A strand glycine with two histidines nearby marks the site on the HicB family protein that this 86-residue helical minibinder faces. All structures and binding outcomes described here are computed, not measured.

Target sequence: MNTMTCKGYAARIEYSDEDGLFVGHIAGIRDVVGFHGETVKELRSAFAEALDDYLETCARLNRPAQKPYSGKLSLRLTPELHASVAVKAQLANQSINQWVSEVLSREAHA

Starting binder: SEELRREIADALYILILIIRSYGPYKKKGREAELNARMAMRQIREQSERQGYEPETAALPEEVLRLLAEGDAKKALSFAEEKLASA

Predicted starting complex, target first:
């Protein structure tokens, strides 16, 4: 299922059994922006309203609206470091991307 | 302190965003109750995750109380007025 998009923002949708409906949250930002609906049409309308209100609130409070990061990162490494990372990933039975992502996650949460 | 003032301002900003995104004050009856319940759930999760100082933690507690009483407009006003004076 493709993500729902509006004005360059993407939303992640999940089912809430407790509430008997679908809950959406804008993805890729730290600010919390939620919405809900029982149908695709309701979800799209709720998403658009929540996003417009988010942008208005940011403007009113004089805070910049967060833009979603793509999650893609390009690095230039020395050949020696690249080889070391590749060996570490292999020993951990992981791809280079998986290994680096775990390292970055650990350091970014420090 | 300055760290505490910043934490309070950030907490209030997050509360405003959550209340406005679910918008319980924009609905009536069951829809308003549903939206308030969803907002309250998100506020509890966010507050627990942040581990606020006691003074800061009192802010989401007051918002939760107002939302539980059905006073969503007062909950939003409380947070907005507190942020304006912070």
């Amino acid at each position: 299922m493709n993500t729902m998009t509006c004005k360059g923002y993407a939303a992640r949708i999940e089912y809430s059994d407790e509430d008997g409906l679908f809950v959406g949250h804008i993805a890729g930002i730290r600010d919390v922006v939620g919405f809900h609906g029982e149908t695709v049409k309701e979800l799209r309308s709720a998403f658009a309203e929540a996003l417009d209100d988010y942008l208005e609130t940011c403007a009113r409070l004089n805070r910049p609206a967060q833009k979603p990061y793509s999650g893609k990162l390009s690095l230039r490494l020395t050949p020696e470091l690249h080889a070391s990372v590749a060996v570490k990933a292999q020993l951990a039975n992981q791809s280079i991307n998986q290994w680096v992502s775990e390292v970055l996650s650990r350091e970014a949460h420090a | 302190s300055e760290e505490l003032r910043r934490e309070i301002a950030d907490a209030l900003y997050i509360l405003i965003l959550i209340i406005r995104s679910y918008g319980p004050y924009k609905k009536k009856g069951r829809e308003a109750e549903l939206n308030a319940r969803m907002a309250m759930r998100q506020i509890r999760e966010q507050s627990e995750r942040q581990g606020y100082e006691p003074e800061t933690a009192a802010l989401p507690e007051e918002v939760l109380r107002l939302l539980a009483e059905g006073d969503a407009k007062k909950a939003l006003s409380f947070a907005e007025e507190k942020l304006a004076s912070a």

Residues belong to the binder unless assigned to the target, and the starting binder is the initial running best.

The first mutant is N35G/E80L. In helix 2, N35 hydrogen-bonds to target H36, while E80 in helix 4 grazes target R60. With these edits, the predicted complex stays about as strong as before. Glycine only brushes H36 and leucine makes no lasting contact, but a new hydrogen bond from K27 to target H36 may compensate. Neither edit is kept.

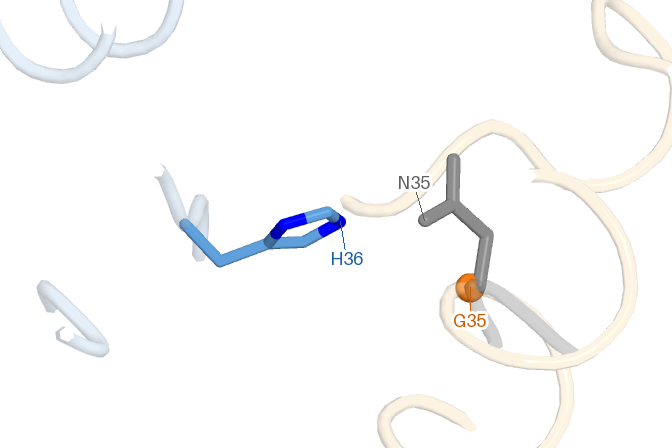
N35G beside target H36, with the old side chain gray, the new residue orange and the target blue. Throughout, dashed lines are the polar contacts of just the one model drawn; the description keeps to bonds found in a majority of the models.

Q42D replaces a helix 2 glutamine resting against target V32. Computationally, this mutant binds far more favorably than the running best, and the edit is carried forward. Aspartate retains that contact and hydrogen-bonds to target H25, while Y22 gains target F35 and H36 and Y13 loses target D31. A short carboxylate is plausibly a good acceptor for the histidine ring.

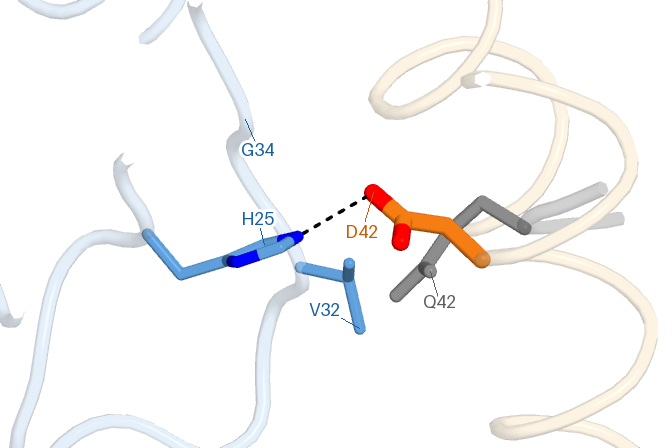
Q42D with target H25, V32 and G34.

L34I/L83A changes two leucines, one in helix 2 against target D19 and L21, the other in helix 4 against target L61. For this pair, predicted binding gets worse. Isoleucine shifts to target H36, and alanine falls short of target L61. Either loss of nonpolar packing could be responsible.

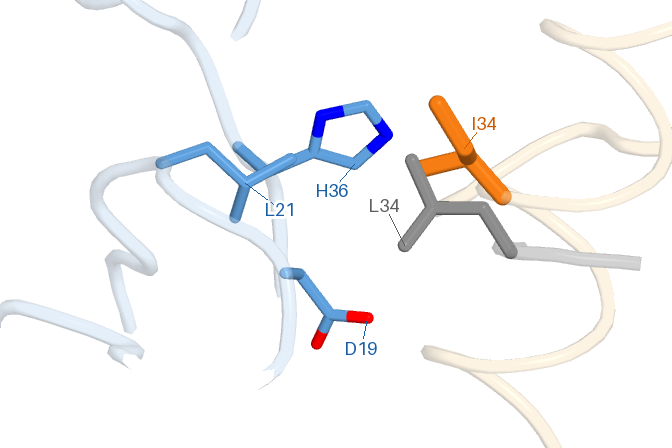
L34I with target D19, L21 and H36.

D10E/N35L alters the helix 1 aspartate that forms a salt bridge with target R63, along with the asparagine bonded to target H36. Carrying both edits, the binder is expected to attach much less firmly. The salt bridge survives, but leucine meets H36 without a hydrogen bond, and L34 loses target L21. Nonpolar bulk at position 35 may be unsuitable, although neither edit is isolated.

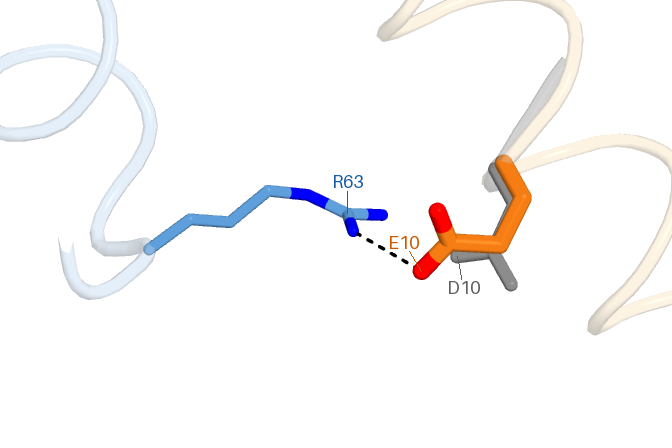
D10E with target R63.

M38L/Q46H changes two helix 2 residues: methionine spans target D19, L21, V23 and H36, and glutamine touches target V32. The pair is predicted to improve binding and joins the running best. Leucine keeps only H36, histidine stays on V32, and I14 now reaches target D31. These contacts do not readily explain the gain.

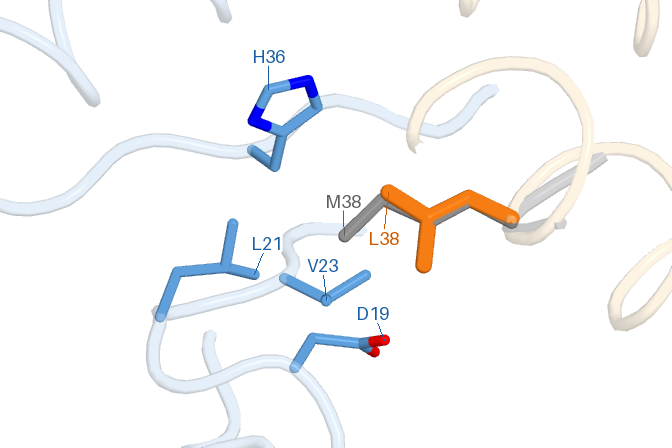
M38L with target D19, L21, V23 and H36.

R41L removes the helix 2 arginine that forms salt bridges with target loop residues E18 and D19. Owing to this edit, the modelled complex weakens greatly. The binder cannot be placed reliably, so its contacts are unknown. A hydrophobic side chain may be poorly suited to this acidic loop.

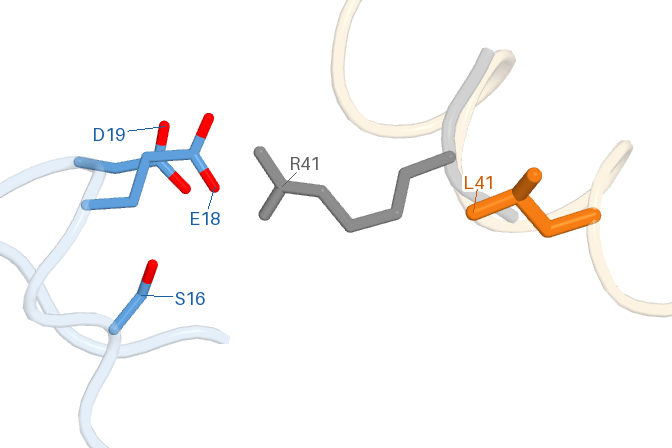
R41L laid onto the earlier design's pose, with target S16, E18 and D19.

I16L/D42W replaces a helix 1 isoleucine lying on target L61 and the aspartate beside target H25 and V32. Computationally, this mutant binds far less favorably than the running best. Leucine only skims target T57 and L61; tryptophan still hydrogen-bonds to H25, but both it and binder H46 lose target V32. The large indole may crowd this patch, though the leucine could contribute.

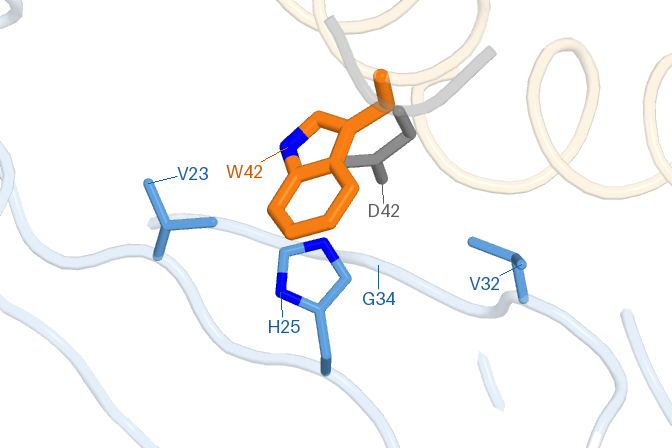
D42W with target V23, H25, V32 and G34.

D10V/R37L substitutes the salt-bridge partners of target R63 and D19, in helices 1 and 2 respectively. Here, predicted binding gets worse. Valine hardly reaches R63, and leucine finds no stable partner. The lost charge pairs probably outweigh a new one between K26 and target D53, but their separate costs are unknown.

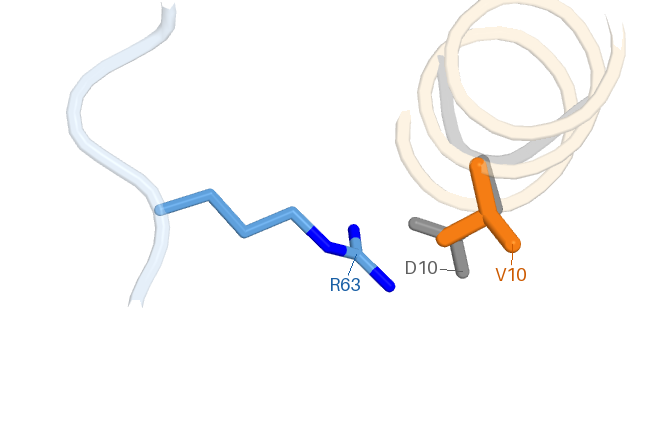
D10V with target R63.

I16V shortens the side chain resting on target L61. Carrying it, the binder is expected to attach about as firmly, and the running best stands. Valine makes only glancing contact with target T57 and L61, suggesting that close packing here contributes little.

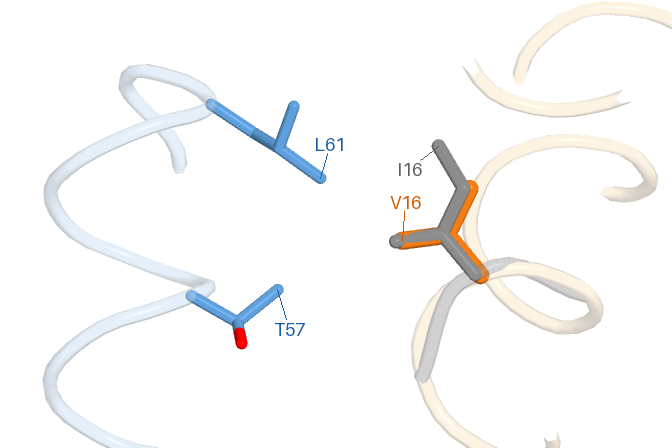
I16V with target T57 and L61.

L38R puts a charge in place of the leucine against target H36. The edit is predicted to impair binding. Arginine pairs with target D19 and touches target V23, but it leaves H36, and S21 loses its packing against target G34. The added salt bridge apparently does not repay these losses.

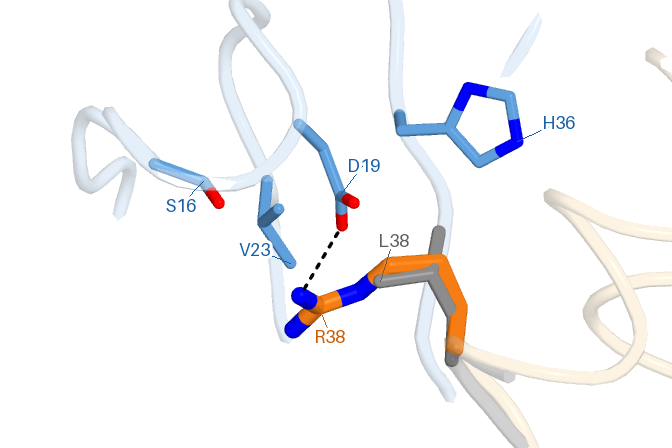
L38R with target S16, D19, V23 and H36.

N35H exchanges the amide bonded to target H36 for a ring. Owing to this edit, the modelled complex weakens. Histidine preserves the hydrogen bond and adds packing against H36, yet S21 again eases away from target G34. A larger residue at position 35 may disturb how the binder sits on the strand.

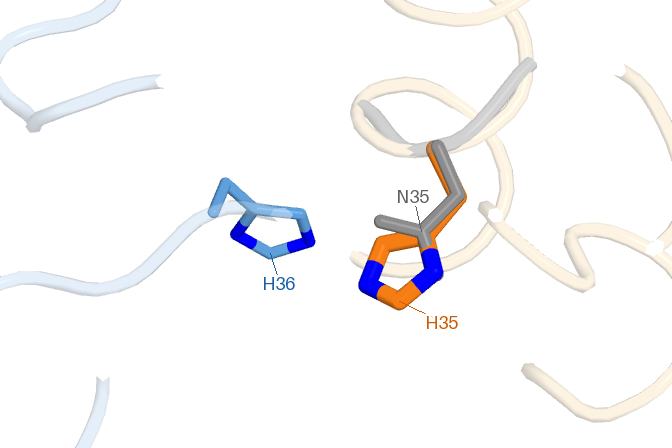
N35H with target H36.

S21W replaces the helix 1 serine that lies against target V33 and G34 and hydrogen-bonds to the glycine's backbone. With tryptophan here, predicted binding gets much worse. It retains those contacts and adds target V32, but R20 loses its packing and salt bridge with target D53. The indole probably takes up too much room between the target's strand and helix.

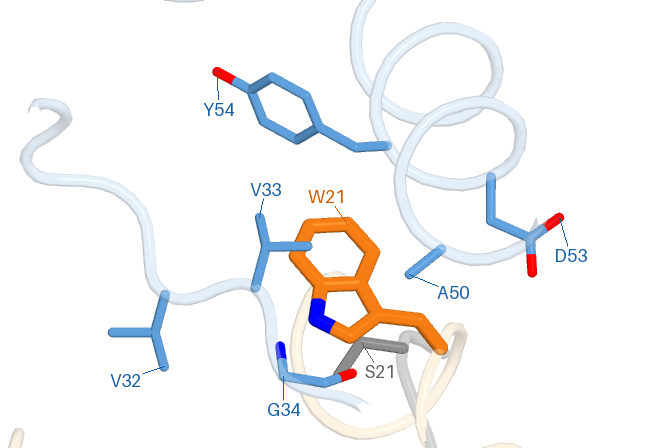
S21W with target V32, V33, G34, A50, D53 and Y54.

L12A/I14A trims two helix 1 residues, of which only I14 steadily touches the target, at D31. Carrying both alanines, the binder is expected to attach more firmly, and it becomes the running best. Neither alanine makes a lasting contact, so the cause is unclear. Alanine's preference for helices, or the removal of a hydrophobic group beside an aspartate, may help.

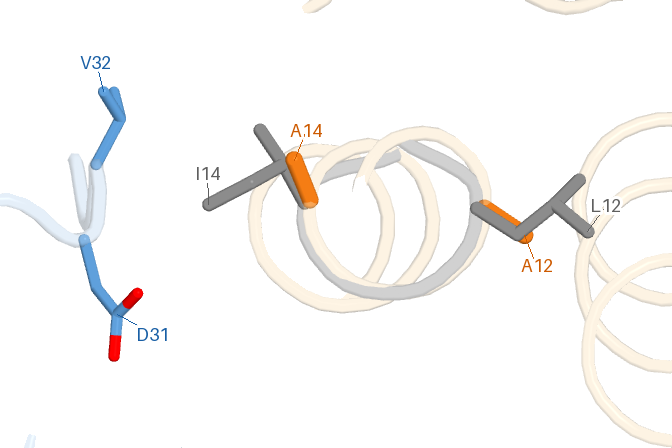
L12A/I14A with target D31 and V32.

S21L returns to the serine bonded to the backbone of target G34. Leucine is predicted to impair binding. It touches target V33, D53 and Y54 but loses the hydrogen bond, and R20 again gives up its salt bridge with D53. Because tryptophan keeps the hydrogen bond and fares worse still, size is the likelier shared problem.

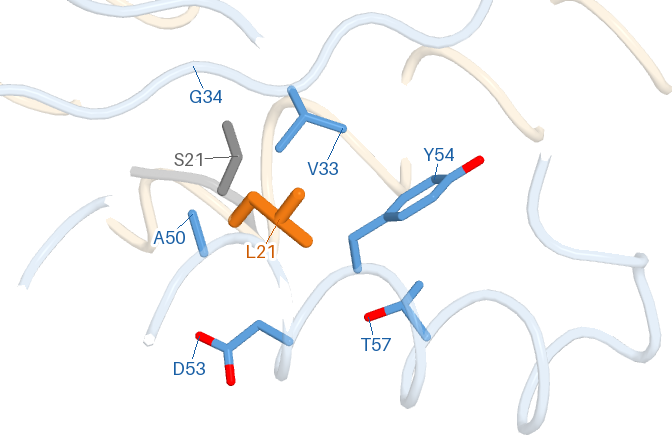
S21L with target V33, G34, A50, D53, Y54 and T57.

Y13W/I18W enlarges two helix 1 residues, the tyrosine on target L61 and R63 and the isoleucine on target V32. Computationally, this mutant binds far less favorably than the running best. W13 adds target D31, T57 and C58, and W18 holds V32, but I16, L17 and D42 lose target L61, T57 and V32, respectively. One or both rings may displace their neighbors.

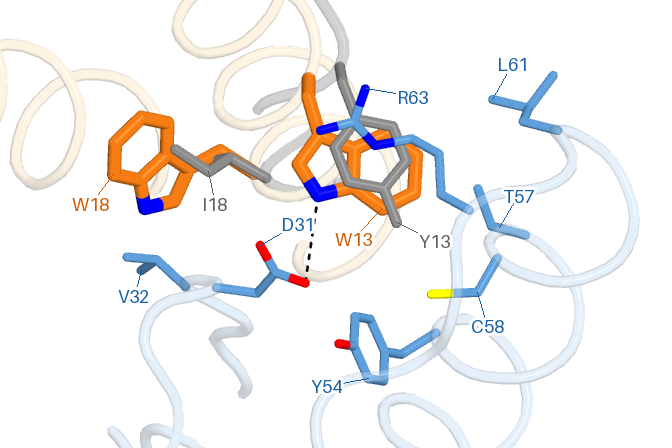
Y13W/I18W with target D31, V32, T57, C58, L61 and R63.

Y13F/R41N removes the hydroxyl from that tyrosine and replaces the arginine paired with target E18 and D19. For this pair, predicted binding stays about where it was, and neither edit is kept. Phenylalanine preserves the packing against target L61 and R63, whereas asparagine makes no steady contact. Unless Y13F masks a cost, the R41 salt bridges are dispensable, and the R41L result may reflect the leucine itself.

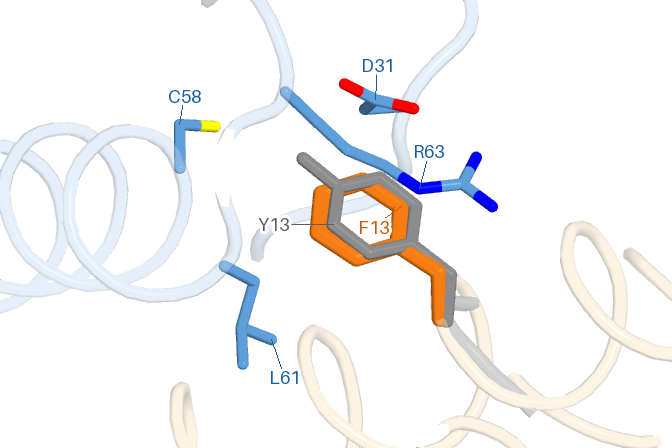
Y13F with target D31, C58, L61 and R63.

The overall best design carries L12A/I14A/M38L/Q42D/Q46H. Its interface is modelled with confidence, and it is predicted to bind far better than the starting binder.

Final binder: SEELRREIADAAYALILIIRSYGPYKKKGREAELNARLAMRDIREHSERQGYEPETAALPEEVLRLLAEGDAKKALSFAEEKLASA

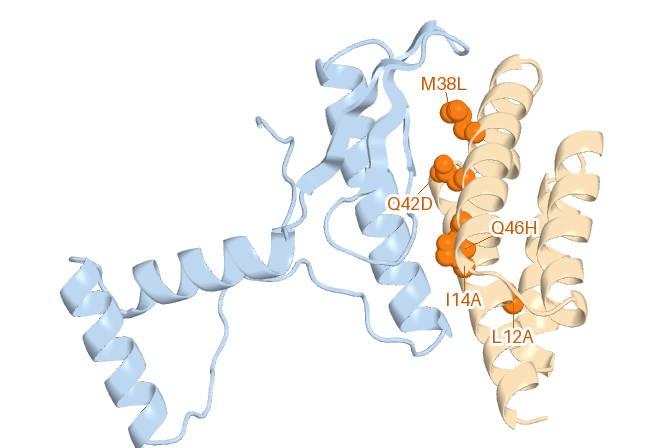
The final complex, with the target pale blue, the binder pale orange and side chains that differ from the start as orange spheres.

The predictions favor an interface carried by helices 1 and 2. The clearest preferences are aspartate at position 42, facing target H25, and a small serine at 21, against target G34, which appears to leave R20 room to pair with target D53. Beside target H36, they favor asparagine over histidine at 35 and leucine over arginine at 38. Paired edits, less conclusively, support alanines at 12 and 14, histidine at 46, tyrosine or phenylalanine at 13, leucines at 34 and 83, and the charges of D10 and R37 opposite target R63 and D19. Position 16 tolerates valine, and position 41 seems to need a polar side chain. The predictions disfavor leucine at 41 and added bulk at 21, and possibly at 13, 18 and 42, even where the larger residue makes new contacts.